Design review of a minibinder against an Ecp2 effector domain

The binder covered a group of strands and an adjoining loop on an Ecp2 effector protein domain-containing protein from Mycosphaerellaceae. This surface mixes hydrophobic side chains with lysines and small polar residues. Every structure and every effect on binding described here was computed, not measured.

Target sequence: MQFATTILTLLAATSALAAPVDSNTSSLQARKVAPEQSTCKAYRNDMVNVNESVFIVTLGRPYLGGGRCKELRDKINGVAKVNYMKCSGSSGKTNTKLAIHSDMQGANIANMNRGLKAAYPEIKFNCPTSIYNP

Starting binder, 93 residues: GLSKKEKLAAVDAIIEEVEAFNKELDEDPFPDEVYTFNRLKRYVDAILPGHPKYNEIIYELTRIAMQVGKKSKEEIKRKYKEWIKKLRKIVES

At the start, the binder loop carrying D28, P29, F30 and D32 lay across the target's strands. The binder's second helix ran along target residues Y43 to M47, and its third helix reached target M47 and V48. Each step made one or more substitutions in the binder and was compared with the running best.

Step 1 combined V34I and Y59L. Binder V34, in the second helix, had rested against target Y43, N45, M47 and V54, and Y59, in the third, against target V48. The pair was predicted to improve binding and became the running best. I34 kept those partners except M47, while L59 had no steady contact. The binder shifted, gaining backbone hydrogen bonds to target K97 and Y43 and loosening its third helix from target M47 and V48. Isoleucine may have filled its site better, but neither substitution was tested alone.

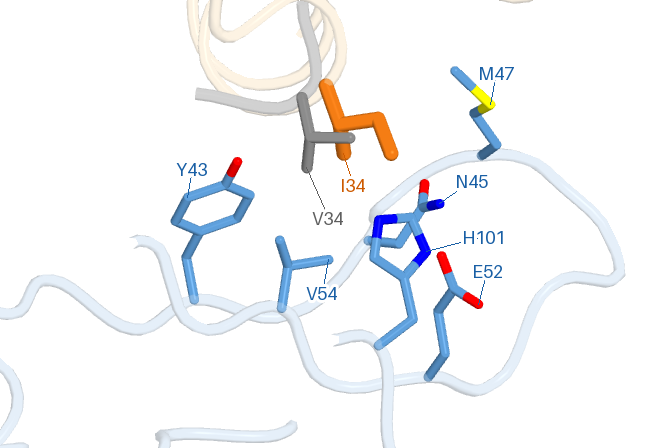
V34I near target Y43, N45, M47 and V54, with the old side chain gray, the new one orange and target residues blue. In every panel, a dashed line is a polar contact in that particular model; the text goes by what most predictions agree on, which may be fewer bonds.

Step 2 paired E27F in the first helix with A65E in the third. Binder E27 had no regular partner, and A65 only grazed target M47. The change was computed to be strongly unfavorable, and no reliable bound arrangement emerged. A long, charged side chain may have fitted poorly beside the methionine, although the new phenylalanine could also have contributed.

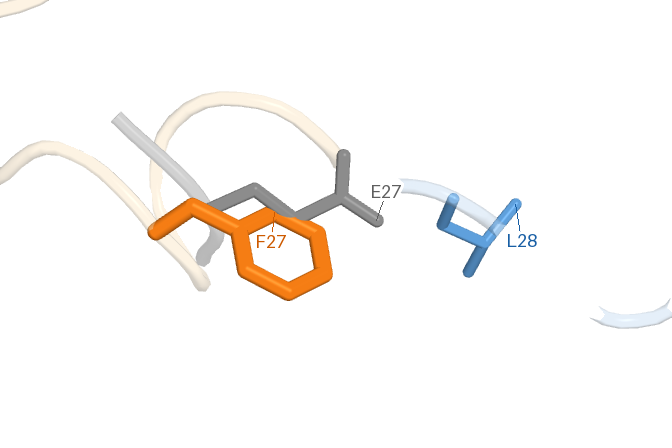
E27F laid onto the earlier design's pose, with target L28.

Step 3 tried I34Y alone, replacing the isoleucine that touched target Y43, N45 and V54. It was predicted to impair binding. The tyrosine reached target M47, V54, I56 and A99 and hydrogen-bonded to H101, but the binder moved and lost the salt bridge from its D28 to target K97. Making room for the ring seems to have displaced the neighboring binder loop, at a cost the new contacts did not repay.

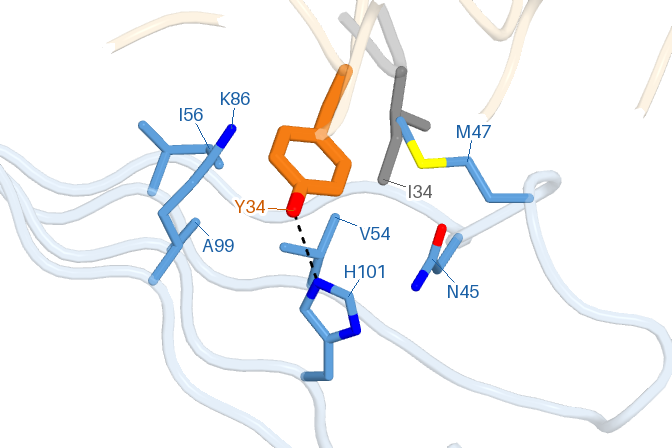
I34Y among target M47, V54, I56, A99 and H101.

Step 4 made A65Q, where the binder's alanine had brushed target M47. This was computed to be highly unfavorable. Glutamine made no more of that contact, while the binder shifted and its Y35 lost a backbone hydrogen bond to target Y43. The position may need a small side chain for the helices to sit well, which would also fit the result with glutamate.

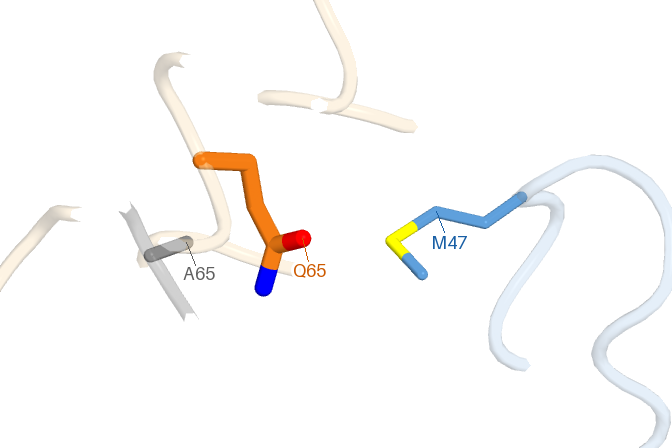
A65Q beside target M47.

Step 5 brought together K23H, P29I and I34M. In the running best, K23 had no lasting contact, P29 lay against target S88, and I34 met target Y43, N45 and V54. The set was predicted to impair binding severely, and the binder could not be placed with confidence. Proline restrains a loop and isoleucine is stiffer than methionine, so added flexibility was one possible cause.

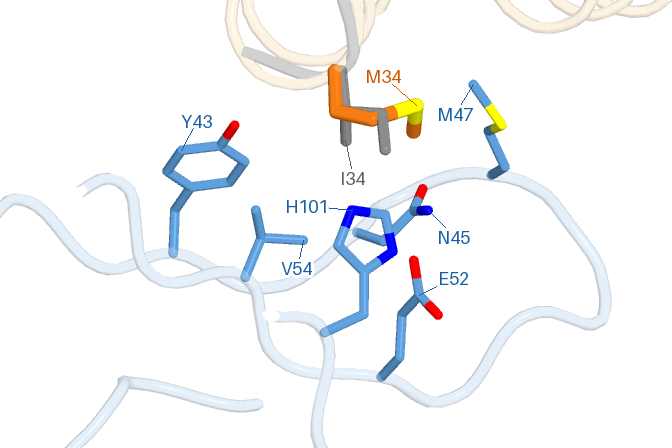
I34M overlaid on the earlier design's pose, with target Y43, N45, M47 and V54.

Step 6 tested Y35Q. The binder's tyrosine had leaned on target Y43 and formed a backbone hydrogen bond with it. Predicted binding was essentially unchanged, and the running best kept Y35. Glutamine still touched target Y43 and had a hydrogen bond to target K41 in place of the earlier one, apparently an even trade.

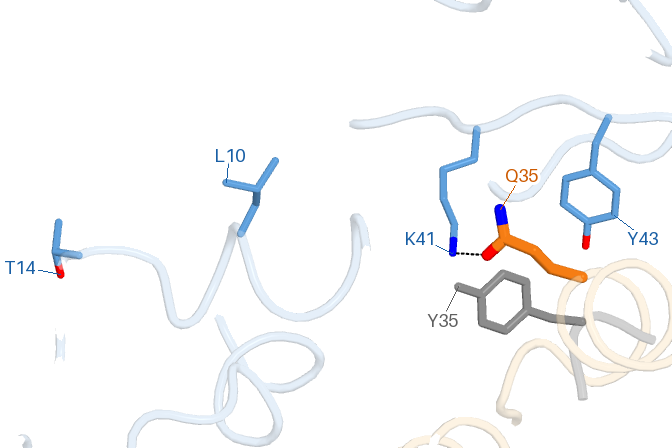
Y35Q with target K41 and Y43.

Step 7 combined F30L and I34Q. Binder F30 had covered target K86, C87, S88, K97, L98 and A99, and I34 had sat against target Y43, N45 and V54. Together they were computed to be very unfavorable, leaving no dependable model of the complex. A polar amide in the largely hydrophobic site of I34 was a plausible cause, though its effect could not be separated from the leucine's.

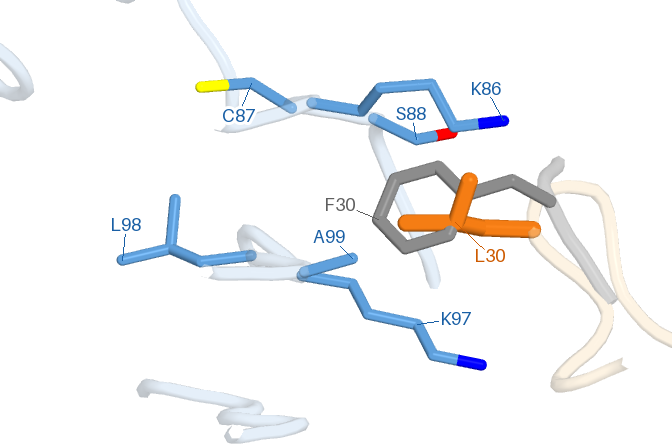
F30L with target K86, S88, K97 and A99.

Step 8 made K23I and F30Y. Binder K23 had no steady partner, whereas F30 spanned the target strands bearing K86 and K97. The pair was predicted to impair binding greatly. I23 found no partner either, and Y30 kept target K86, K97 and A99 but lost C87, S88 and L98. The binder shifted, bringing its R42 to target P134 and breaking the backbone hydrogen bond to target Y43. The added hydroxyl may have kept the ring from settling as before.

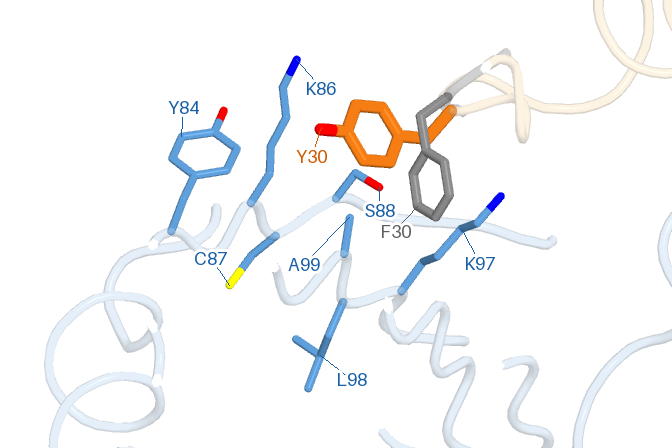
F30Y with target Y84, K86, S88, K97 and A99.

Step 9 tried F30N alone, at the same phenylalanine lying over target K86 to S88 and K97 to A99. The substitution was computed to be favorable and was carried forward. Asparagine touched target K86 and S88, kept the backbone hydrogen bond to K97 and added a hydrogen bond to S88. Binder I34 and M66 also settled against target M47. A short polar side chain probably suited this patch of serine and lysines better than a ring that covered more of it.

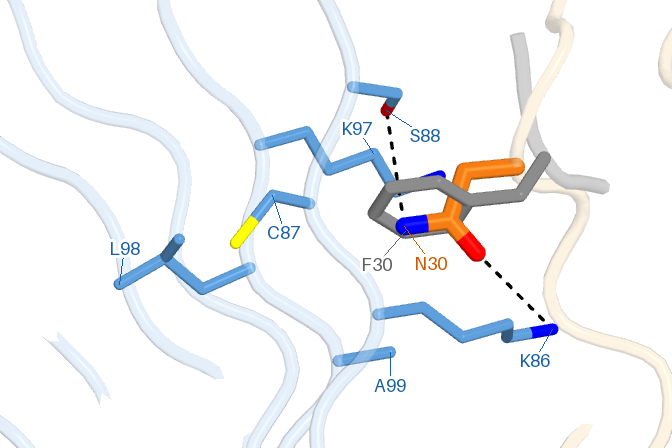
F30N with target K86, C87, S88 and K97.

Step 10 grouped K5E, N22S and N30I. Binder K5 and N22, in the first helix, had no consistent contacts, while N30 was hydrogen-bonded to target S88. The group was predicted to impair binding. E5 and S22 stayed out of the interface, and I30 lay against target K86, C87, S88 and K97. Isoleucine's side chain cannot form the bond to serine, which was the likeliest reason.

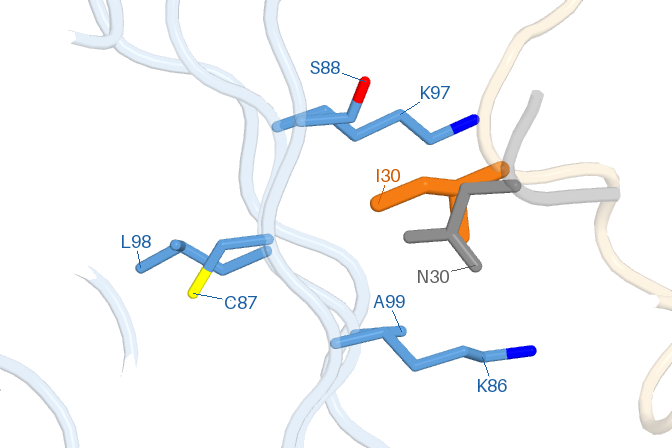
N30I with target K86, C87, S88 and K97.

Step 11 made E33L, at a second-helix residue with no steady target contact. It was computed to be strongly unfavorable. Leucine had no such contact either, yet the binder moved toward target P134 and lost its backbone hydrogen bond to target Y43, along with some packing against S88 and M47. The contacts at position 33 did not explain the result.

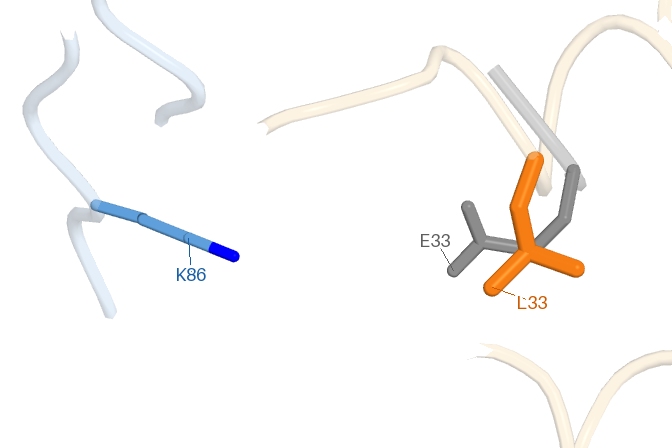
E33L with target K86.

Step 12 paired D28N with N38D. Binder D28 had formed a salt bridge with target K97, and N38 had hydrogen-bonded to the backbone of target R44 and D46. The exchange was predicted to impair binding sharply, and no trustworthy pose remained. Either substitution could have been responsible: asparagine lacks the charge for a salt bridge, while aspartate lacks the amide's hydrogen-bond donor and would face the like charge of target D46.

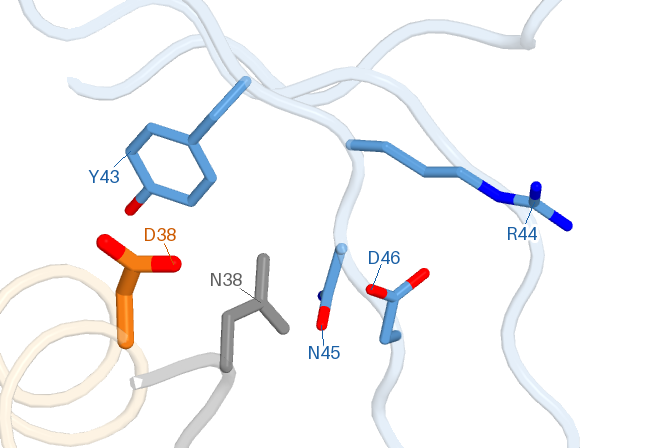
N38D with target Y43, R44, N45 and D46.

Step 13 introduced F37Q, R42Y and Y43E in the second helix. Binder F37 had pressed against target D46 and M47, R42 had just reached target P134, and the binder's own Y43 had no regular partner. The trio was computed to be highly unfavorable, with the binder's placement left uncertain. Removing the ring from the methionine may have cost an important hydrophobic contact.

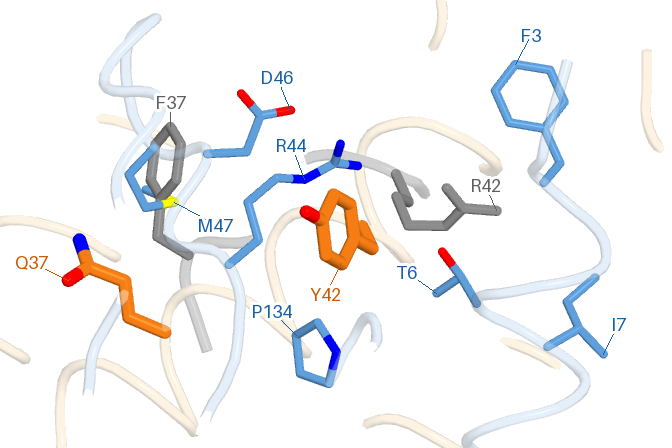
R42Y and F37Q with target R44, D46, M47 and P134.

Step 14 made F37L, N38K and R42S. These binder residues had, respectively, covered target D46 and M47, bonded to the target backbone at R44 and D46, and skimmed target P134. The set was predicted to impair binding severely and gave no reliable complex. Lysine was probably too long to reproduce the asparagine's hydrogen bonds, though the other substitutions may have added to the loss.

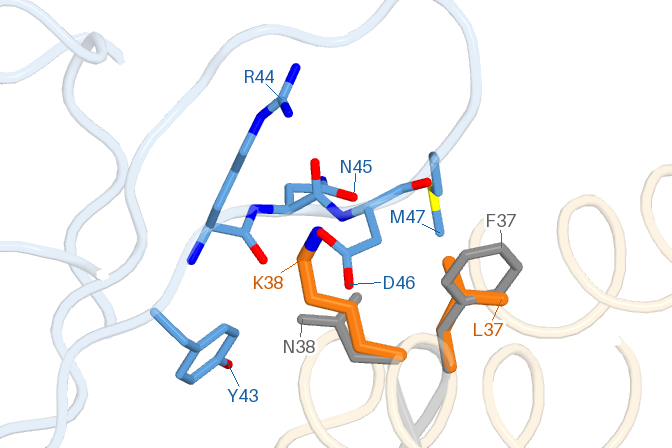
N38K and F37L placed on the earlier design's pose, with target R44, D46 and M47.

Step 15 combined L2G, R39Q and R42M. Of these binder residues only R42 had touched the target, lightly, at P134. The result was computed to be very unfavorable. None of the new residues made a steady contact, and binder A65 replaced T62 against target M47. Such modest changes did not account for the size of the loss, which might have involved the binder's own fold or charge.

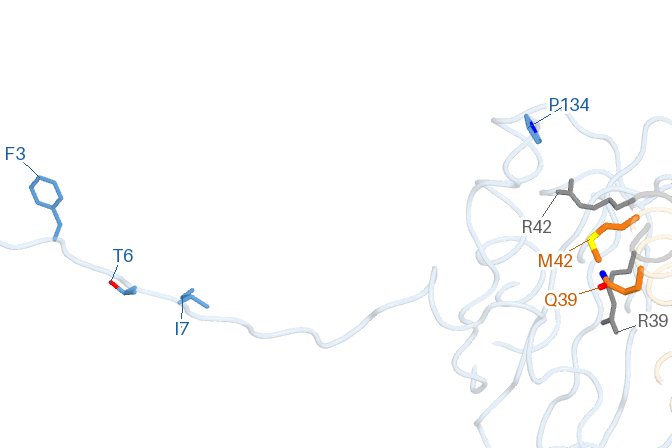
R42M and R39Q with target F3, T6, I7 and P134.

Step 16 tried E24Y, N30Q and D32F. Binder E24 had a salt bridge with target K97, and N30 a hydrogen bond to target S88. D32 had a salt bridge with target K41, a hydrogen bond to target Y43 and contact with target I56. The substitutions were predicted to impair binding greatly, and no convincing pose was found. Removing both acids from beside target lysines was a likely cause, and glutamine may have overshot the serine.

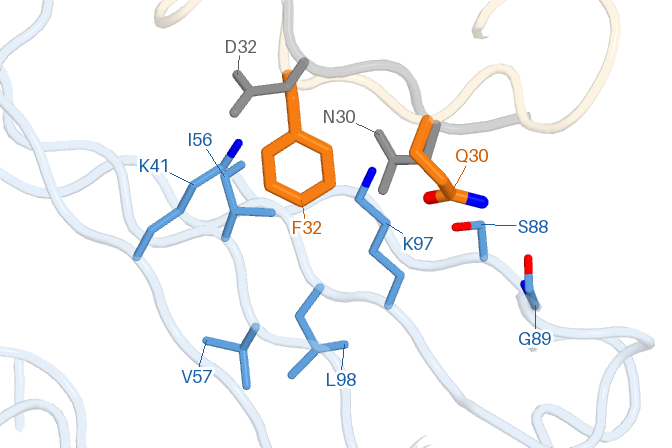
D32F and N30Q laid onto the earlier design's pose, with target K41, I56, S88 and K97.

Step 17 made E33Y, Y35W and T62D. Binder E33 had no steady partner, Y35 lay on target Y43, and T62, in the third helix, touched target M47. The combination was predicted to improve binding and became the running best. W35 kept the backbone hydrogen bond to target Y43 and spread across both that residue and target K41. D62 met target M47 and V48 and hydrogen-bonded to the V48 backbone, while Y33 only brushed target M47 and H101. Binder L59 and A65 also closed onto the target loop. A better-seated third helix may have helped, but no single substitution could be credited.

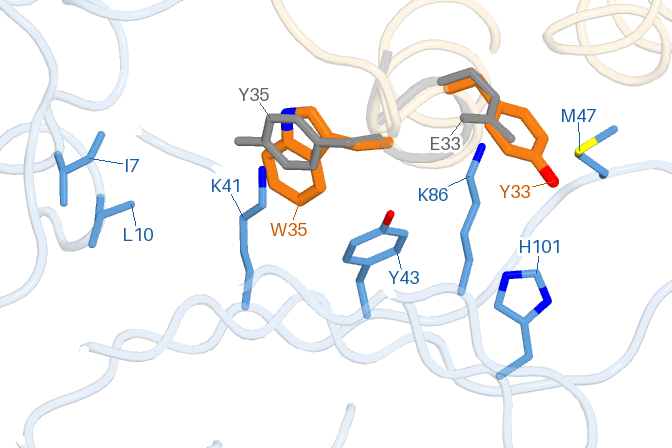
Y35W and E33Y with target K41, Y43, M47 and H101.

Step 18 tested W35F, where the binder's tryptophan had covered target K41 and Y43. The substitution was computed to be about neutral, so W35 stayed. Phenylalanine kept the packing and backbone hydrogen bond with target Y43 but no longer reached K41, suggesting that the larger ring's extra contact added little.

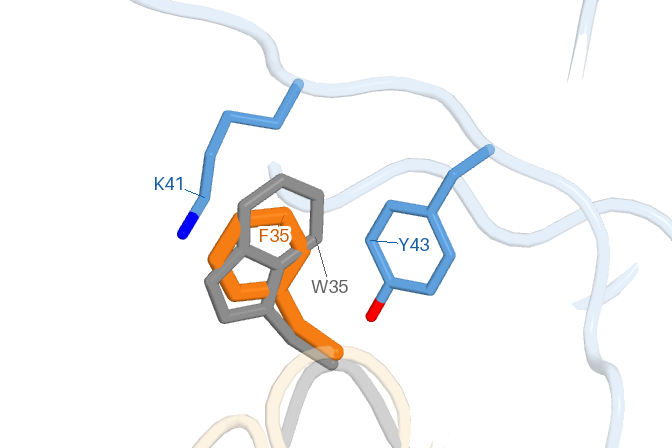
W35F with target K41 and Y43.

The best design overall came from step 17 and carried F30N, E33Y, V34I, Y35W, Y59L and T62D. It was predicted to bind far better than the start, with a confidently modelled interface.

Final sequence: GLSKKEKLAAVDAIIEEVEAFNKELDEDPNPDYIWTFNRLKRYVDAILPGHPKYNEIILELDRIAMQVGKKSKEEIKRKYKEWIKKLRKIVES

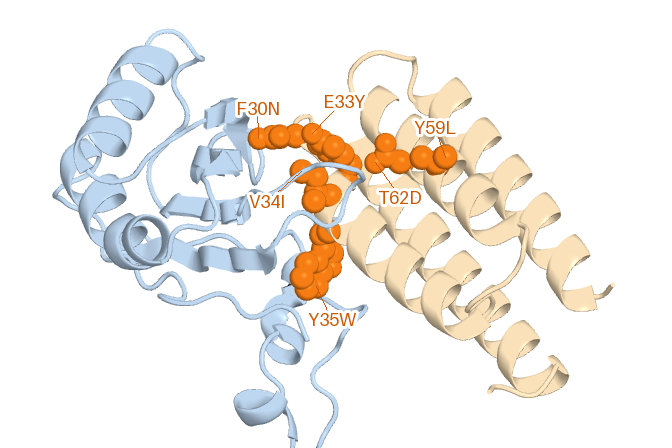
The final complex, with the target pale blue, the binder pale orange and side chains that differ from the start as orange spheres.

Over the target's strands, the predictions favored a polar binder loop, with acids at 28 and 32 facing target K97 and K41, and asparagine at 30 bonding to target S88. In the second helix they favored a medium, branched hydrophobic residue at 34, phenylalanine at 37 against target M47, and asparagine at 38 for the backbone of target R44 and D46. Binder position 35 accepted aromatic rings or glutamine, all touching target Y43. In the third helix, the best design had leucine at 59, aspartate at 62 and alanine at 65 against target M47 and V48. The preferences at binder positions 28, 32, 37, 38, 59 and 62 rested on contacts and combined substitutions, so they were less certain.

In the binder, single substitutions argued against tyrosine at 34, glutamine at 65 and leucine at 33, and every combination that removed R42 also fared poorly. Broader contact alone did not improve predicted binding. The favored designs kept the salt bridge to target K97 together with backbone hydrogen bonds to target K97 and Y43.